# Pairing strands with an Erysipelotrichales adhesin domain

An exposed β-strand poses an awkward chemical problem. Its backbone amides and carbonyls are ready to hydrogen-bond, but water already satisfies them, and almost any other strand offers the same groups. A binder has to match that backbone while also fitting the side chains that project on either side.

The target here is an adhesin domain-containing protein from Erysipelotrichales, possibly just one domain of it, and the binder is an 81-residue minibinder. All structures and outcomes below are computed predictions, not measurements.

Target sequence: MVGLIGGLSFTYLANEIKAVEVYWRSGEVEIIESDNAELSAKESGNELQEDTAMHYFLDDGVLRIRFCASGAKIQVNALDKHLSLEVPKGIDLSVYTTDGEIDARNN

Starting binder: QRERFILRYKIFLNVNGEFVDVFKVLEEDEDLRKQFDDFMIASIKKSNGKPSKGTFRFRIGDYLSSITVDKNGLSYRQRRV

Predicted structure:
């Protein structure tokens, strides 16, 4: 599809993860508690590139999800992206934002 | 216990370069805690045991913050003033 990039998605087995830290500067973070064996993350945005798409890294049981590449420059009228998380029970979750909306739902 | 599940997530707002734990503020400020608890109780009573849609508004630093509750869960929103 020319000119459109919808975003990244990924999964991890729940037993690999003790906690999730989400750094989502702006846009929406939707959180759904699940009974699934996997944590699932899906990003939705408009014309995302490698430096404006999310970055994530699992380190010692802590999954950190970052809004964009380190050092990415984001202009005025900034990128608003949606992050959808399906989070298995038993995983601690922290969301850090400046201008985001957080929507947490039971499954 | 399901309502406590909704509040167990930590949400941190960037207020002047420092992250502030929103739900910790709601728990530790006695007046806000009472107001929020009363709001939640009223929302549940209106719907015969499940929350009716409602919005609780409050301030943290330069933010006007709100929590909207309905039968499907909770959302949090803020705007810098």
């Amino acid at each position: 599809m020319v000119g459109l990039i919808g975003g990244l998605s990924f999964t991890y087995l729940a037993n690999e993860i003790k906690a999730v830290e989400v750094y989502w500067r702006s846009g929406e973070v939707e959180i759904i508690e699940s009974d699934n064996a996997e944590l699932s993350a899906k990003e939705s945005g408009n014309e995302l590139q490698e430096d404006t798409a999310m970055h994530y890294f699992l380190d010692d049981g802590v999954l950190r999800i970052r809004f964009c590449a380190s050092g990415a420059k984001i202009q005025v009228n900034a990128l608003d992206k949606h992050l959808s998380l399906e989070v298995p029970k038993g995983i601690d979750l922290s969301v850090y934002t400046t201008d985001g909306e957080i929507d947490a739902r039971n499954n | 216990q399901r309502e406590r599940f909704i509040l167990r997530y930590k949400i941190f707002l960037n207020v002047n370069g420092e992250f502030v734990d929103v739900f910790k503020v709601l728990e530790e400020d006695e007046d806000l805690r009472k107001q929020f608890d009363d709001f939640m109780i009223a929302s549940i009573k209106k719907s015969n045991g499940k929350p009716s849609k409602g919005t609780f508004r409050f301030r943290i630093g330069d933010y006007l913050s709100s929590i909207t509750v309905d039968k499907n869960g909770l959302s949090y929103r803020q705007r810098r003033v």

In the starting model, binder strand 1 pairs with the target's backbone from Leu93 to Thr97, while binder strand 5 pairs with the target's Ile102 and Ala104. Each variant mutates the parent, meaning the best binder so far, and is compared with it.

## 1. Tyr76Phe

The binder's Tyr76, in strand 5, makes a backbone hydrogen bond with the target's Ile102. Removing its hydroxyl is predicted to be harmless, though no improvement, and the parent stays.

Phe76 only grazes the target's Ile102, Asp103 and Ala104. The hydroxyl appears dispensable, at least while the ring remains.

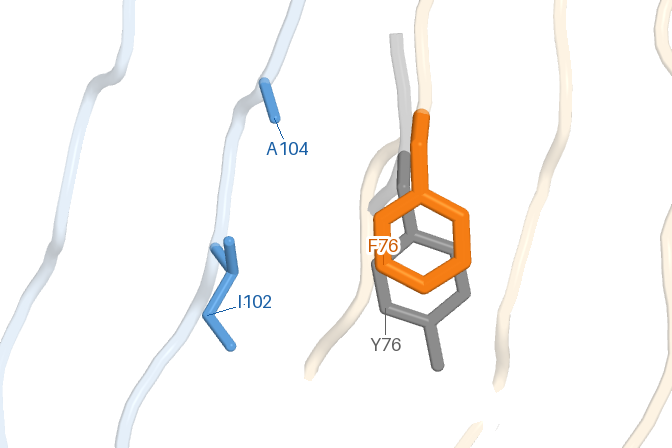
Tyr76Phe beside target Ile102 and Ala104, with the old binder laid onto the new pose, the old side chain gray, the new one orange and target residues blue. These views use one predicted model apiece and draw its polar contacts as dashes; the description keeps to bonds found in a majority of the models.

## 2. Ile11Tyr and Asn72Trp

Ile11, in binder strand 1, rests against the target's Ile102, while the loop residue Asn72 brushes the target's Arg105 and Asn106. Together these mutations are expected to reduce affinity sharply, and both are dropped.

Tyr11 reaches the target's Val95 as well as Ile102, and Trp72 forms a backbone hydrogen bond with Asn106. Those added contacts do not explain the loss. Either large ring might be hard to accommodate.

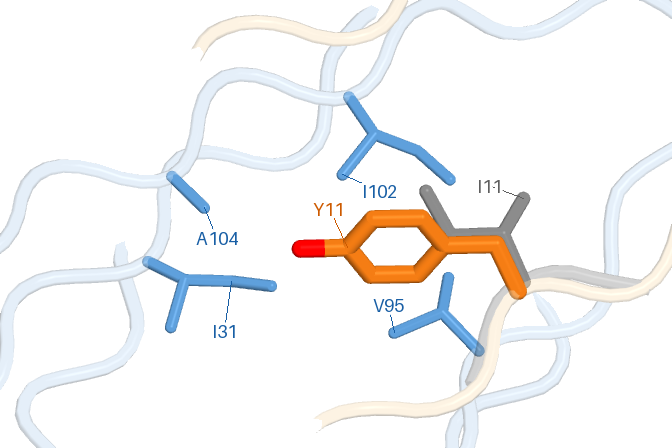
Ile11Tyr with target Ile31, Val95, Ile102 and Ala104.

## 3. Tyr9Phe and Gln78His

Tyr9, in binder strand 1, lies against the target's Ile31, Leu93 and Ala104. Gln78, in strand 5, hydrogen-bonds to the backbone of the target's Thr98 and Gly100. Predicted affinity increases, and this variant becomes the parent.

Phe9 keeps the old contacts and adds the target's Val95 and Ile102. His78 keeps the Thr98 bond and leans on the target's Asp99. Elsewhere, binder Arg8 meets target Gly90, and binder Tyr63 loses its bond to Thr98. A ring without a hydroxyl plausibly suits the nonpolar patch around position 9, although either mutation could account for the gain.

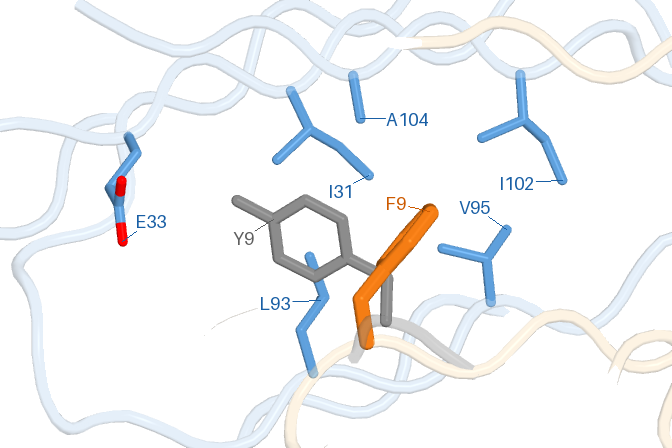
Tyr9Phe among target Ile31, Leu93, Val95, Ile102 and Ala104.

## 4. Phe9Trp

The binder's Phe9 now touches the target's Ile31, Leu93, Val95, Ile102 and Ala104. Enlarging it to tryptophan is expected to hurt, so phenylalanine stays.

Trp9 gives up Val95 and Ile102 and instead meets the target's Glu33 and Arg105. The indole seems too large to sit as the phenyl ring does, and it trades hydrophobic partners for charged ones.

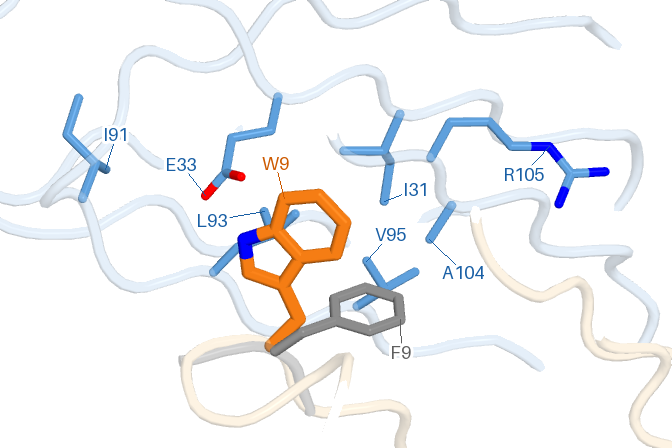
Phe9Trp with target Ile31, Glu33, Leu93, Val95, Ala104 and Arg105.

## 5. Ile11Phe and Leu74Met

Binder Ile11 contacts the target's Ile102, and Leu74, in strand 5, pairs through its backbone with the target's Ala104. The result is a large predicted loss, and neither mutation is kept.

Phe11 touches Val95 and Ile102, and Met74 preserves the backbone bond. However, binder Phe9 loses Ile102, Arg8 loses Gly90, and His78 loses its bond to Thr98. A ring at position 11 may crowd its neighbors, which would also fit variant 2, but both variants include a second mutation.

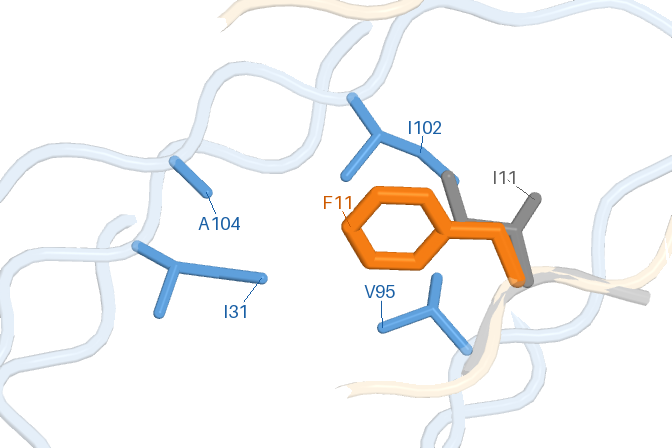
Ile11Phe with target Ile31, Val95, Ile102 and Ala104.

## 6. Phe12Pro

Phe12, in binder strand 1, has two jobs. Its ring lies against the target's Ser94 and Tyr96, and its backbone hydrogen-bonds with the target's Val95 and Thr97. With proline here, predicted affinity decreases steeply, and the parent stands.

No reliable binding arrangement emerges. Proline lacks an amide hydrogen and fits poorly within a sheet, so it probably disrupts the pairing as well as removing the aromatic contact.

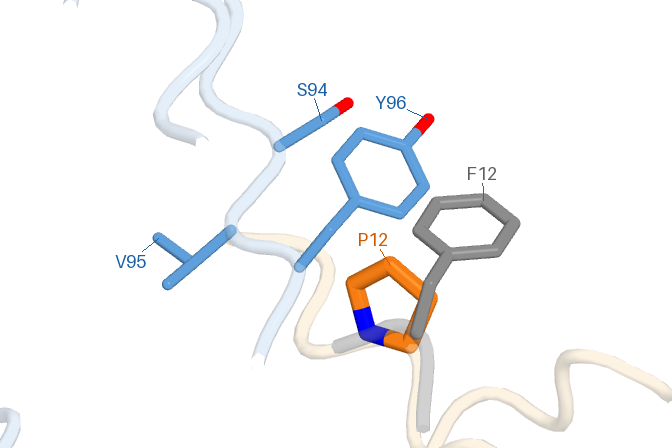
Phe12Pro near target Ser94, Val95 and Tyr96.

## 7. Phe9Ala and Phe19Met

Binder Phe9 covers the target's nonpolar patch around Leu93, while Phe19, in strand 2, rests on the target's Tyr96. Replacing both rings is predicted to be very harmful, and the variant is discarded.

The binder docks differently, with Ala9 touching only Leu93 and Met19 still meeting Tyr96. A methyl group is probably too small to cover the patch, though the methionine may share the blame.

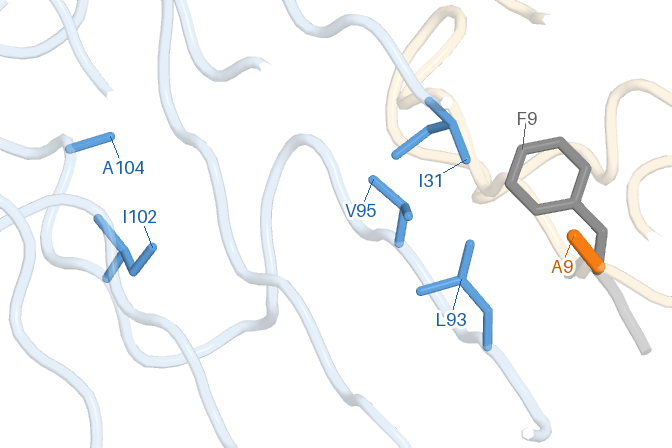
Phe9Ala with target Ile31, Leu93, Val95, Ile102 and Ala104.

## 8. Phe5Trp

Phe5, in the binder's first helix, touches the target's Ala104. Tryptophan leaves predicted affinity about the same and is not carried forward.

Trp5 contacts the target's Glu33 and Asn106 and hydrogen-bonds to Glu33, while binder Arg8 gains a salt bridge with target Asp92. These polar interactions may do little more than replace bonds to water and make up for the lost Ala104 contact.

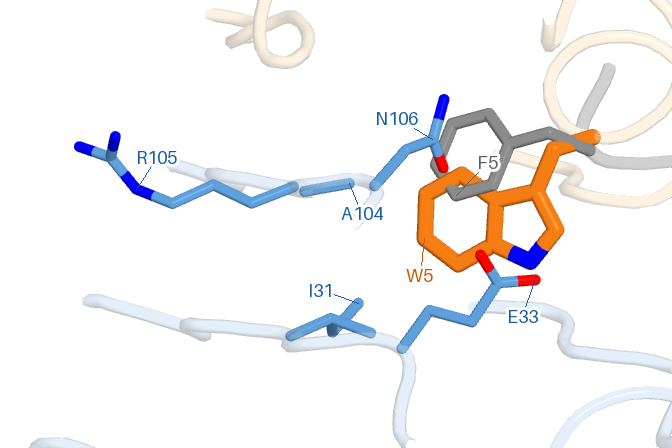
Phe5Trp with target Glu33, Ala104 and Asn106.

## 9. Phe19Ile and Tyr63His

Binder Phe19 sits against the target's Tyr96, whereas Tyr63, in strand 4, has no consistent target contact in this parent. The pair is predicted to be neutral, and the parent is unchanged.

Ile19 still meets Tyr96, and His63 just reaches the target's Thr98. Binder His78 gains a bond to the backbone of target Gly100, and binder Arg80 forms a salt bridge with target Asp99. Position 19 apparently does not require a ring, unless the other changes compensate.

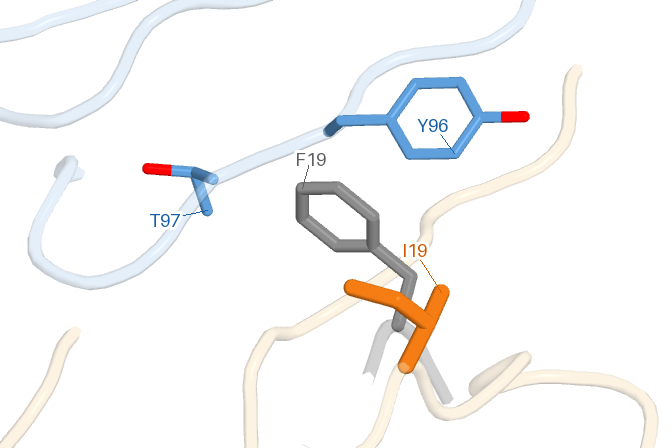
Phe19Ile beside target Tyr96 and Thr97.

## 10. Phe9Tyr and Phe12Tyr

Each mutation adds a hydroxyl to a binder ring: Phe9 on the target's nonpolar patch, and Phe12 on the target's Ser94 and Tyr96. The combination is expected to hurt badly, so both phenylalanines remain.

Tyr9 loses Val95 and Ile102, returning to its starting contacts, while Tyr12 keeps all those of Phe12. The change at position 9 is consistent with variant 3, but unchanged contacts do not clear Tyr12 of a role.

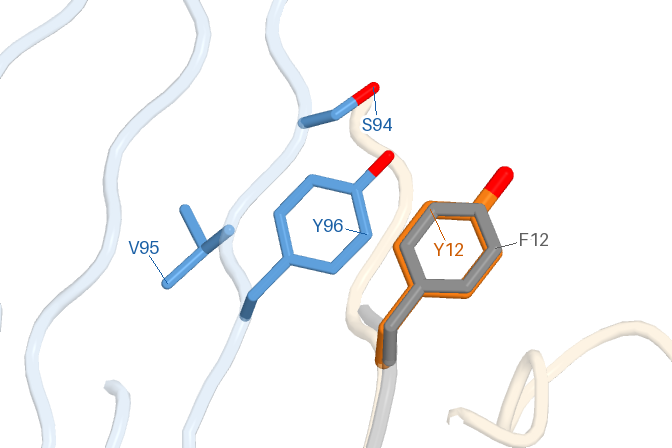
Phe12Tyr with target Ser94, Val95 and Tyr96.

## 11. Phe12Val

This mutation puts a small, strand-favoring side chain in place of the binder ring that spans target Ser94 and Tyr96. It is expected to reduce affinity and is set aside.

Val12 retains the backbone bonds and the Tyr96 contact but no longer reaches Ser94. Binder Asn14 also loses a hydrogen bond to target Thr98. With the pairing at position 12 intact, the loss suggests that the ring's broad surface matters in its own right.

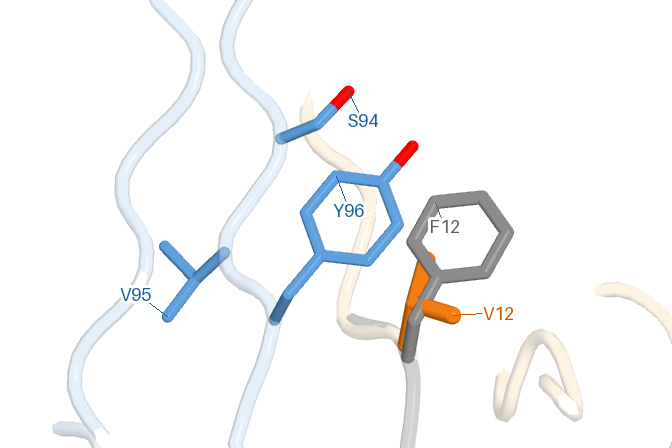
Phe12Val with target Ser94, Val95 and Tyr96.

## 12. Phe12Thr and Arg77His

Binder Phe12 lies over the target's Ser94 and Tyr96, and Arg77, in strand 5, rests against the target's Glu101 and forms a salt bridge with it. Predicted affinity decreases greatly, and the parent is retained.

The binder has no dependable placement, so new contacts cannot be read. Threonine is small and polar, and histidine is shorter than arginine and mostly uncharged, so both paired strands may be weakened at once.

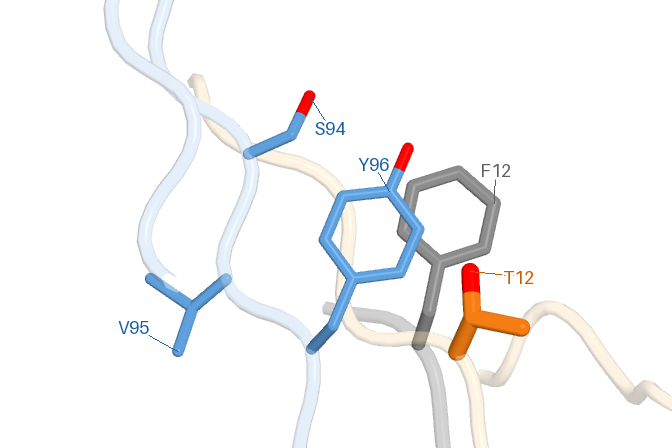
Phe12Thr near target Ser94, Val95 and Tyr96, with the variant laid onto the earlier design's pose.

## 13. Phe12Tyr and Arg77Leu

The same binder positions change again: the ring on target Ser94 and Tyr96, and the arginine bridging to target Glu101. This pair brings a large predicted loss and is not adopted.

Tyr12 preserves the old contacts, and binder His78 gains a backbone bond with target Gly100. Leu77 touches Glu101 but cannot balance its charge. The missing salt bridge is a plausible cause, yet Tyr12 also appears in variant 10 and could contribute to both losses.

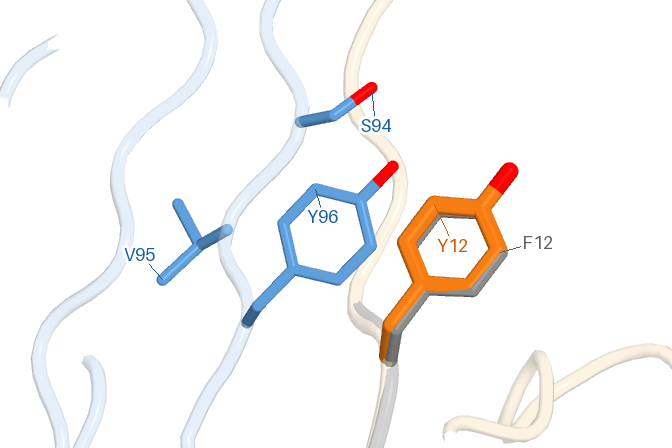
Phe12Tyr, made alongside Arg77Leu, with target Ser94, Val95 and Tyr96.

## 14. Ile67Leu

Ile67, in binder strand 4, makes no lasting contact with the target. Swapping it for its isomer is expected to enhance affinity, and this variant becomes the parent.

Leu67 also stays clear of the target, but strand 5 adjusts. Binder Ser75 replaces simple contact with a hydrogen bond to target Asp103, Arg77 bonds to the backbone of target Ile102, and His78 switches its bond from Thr98 to Gly100. Binder Phe9 loses its Ile102 contact. The effect is presumably indirect, perhaps through packing within the binder that positions strand 5 better.

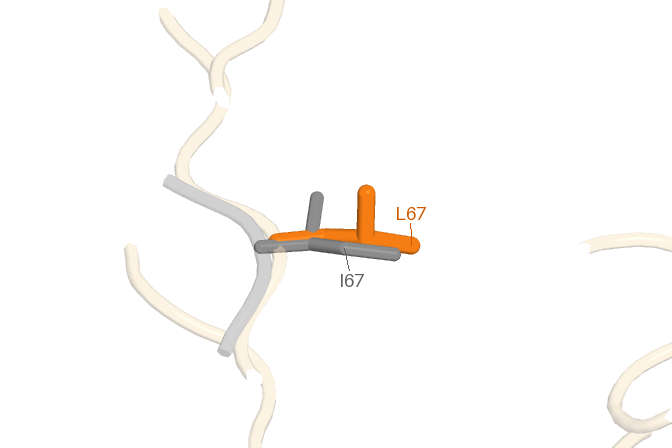
Ile67Leu, with no target residue close enough to be drawn.

## 15. Phe12Arg and Gly73Met

Binder Phe12 still covers the target's Ser94 and Tyr96, while Gly73, in strand 5, skims the target's Ala104 and Arg105. These mutations are predicted to be harmful, and neither is kept.

Arg12 holds the backbone pairing and both touches and hydrogen-bonds to Tyr96, but misses Ser94. Met73 lies against Arg105. Binder Phe9 regains Ile102, His78 switches back to Thr98, and Arg8 loses a backbone bond with target Leu93. As with valine, reduced coverage at position 12 may matter, although Met73 could also be responsible.

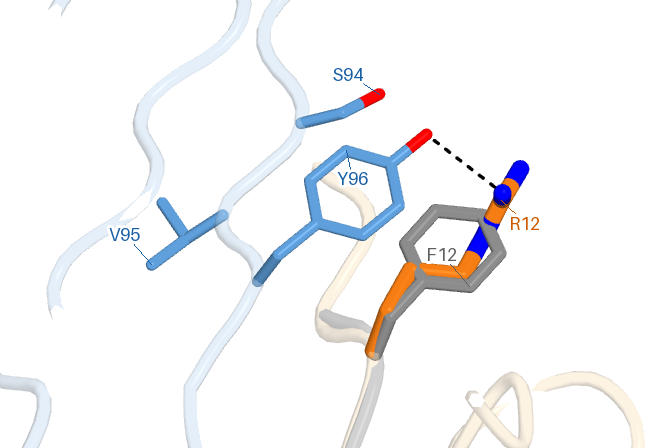
Phe12Arg with target Ser94, Val95 and Tyr96.

## 16. Gly73Asp and Tyr76Lys

Binder Gly73 lightly contacts the target's Ala104 and Arg105. In this parent, Tyr76 both pairs with the target's Ile102 and rests against it. Introducing the two charges is expected to reduce affinity severely, and the parent stays.

No trustworthy complex is obtained. Lysine is a poor partner for a hydrophobic isoleucine, and aspartate may not suit a backbone shaped around glycine. Their effects cannot be separated.

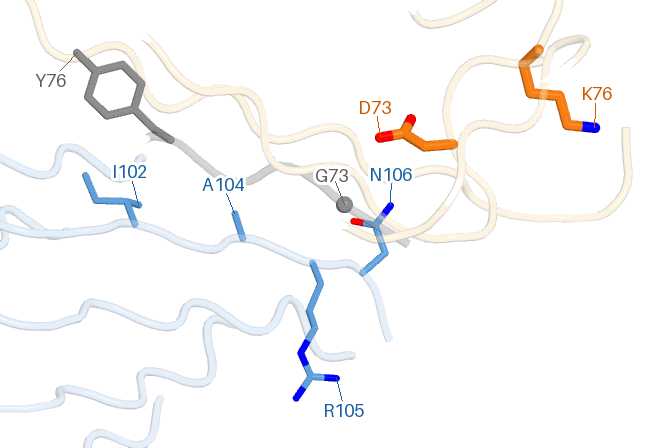
Tyr76Lys and Gly73Asp near target Ile102, Ala104, Arg105 and Asn106, with the variant laid onto the earlier design's pose.

## What this target wants

The best design is variant 14, which carries Tyr9Phe, Ile67Leu and Gln78His. It represents a large predicted gain over the start, and its interface is modelled with confidence.

Final binder: QRERFILRFKIFLNVNGEFVDVFKVLEEDEDLRKQFDDFMIASIKKSNGKPSKGTFRFRIGDYLSSLTVDKNGLSYRHRRV

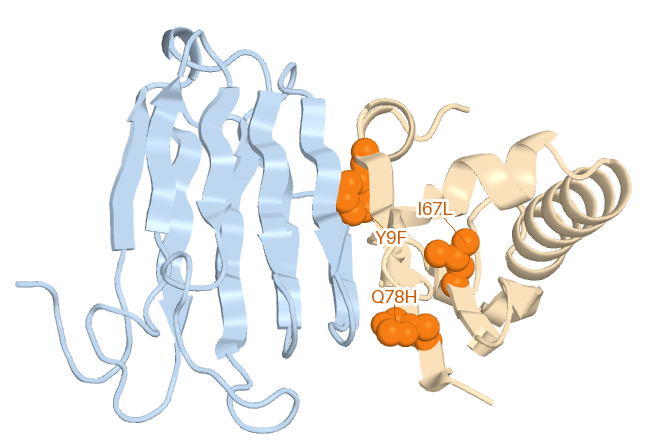
The final complex, with the target pale blue, the binder pale orange and the side chains that differ from the start as orange spheres.

The predictions favor a binder that pairs with both target strands. Binder Arg8, Lys10, Phe12 and Asn14 follow the target's backbone from Leu93 to Thr97, while Asn72, Leu74 and Tyr76 pair with the target's Asn106, Ala104 and Ile102.

Phenylalanine is favored at binder position 9, against target Ile31, Leu93, Val95 and Ala104, and at position 12, across target Ser94 and Tyr96. Every variant that replaces either phenylalanine is a predicted loss, with single mutations supporting the case against tryptophan at 9 and valine or proline at 12. Binder positions 5 and 19 look more tolerant, and 76 accepts either tyrosine or phenylalanine.

Toward the acidic part of the site, the favored design has Ser75 bonding to target Asp103, Arg77 bridging Glu101 and Asp103, and His78 beside Asp99 and Gly100. Leucine at binder position 67 is preferred over isoleucine despite having no steady target contact.

On the weaker evidence of paired mutations, the predictions also favor keeping isoleucine at 11, glycine at 73 and arginine at 77. They argue for avoiding a ring at 11 or a charge at 76, and against trading well-fitted hydrophobic contacts for extra polar ones.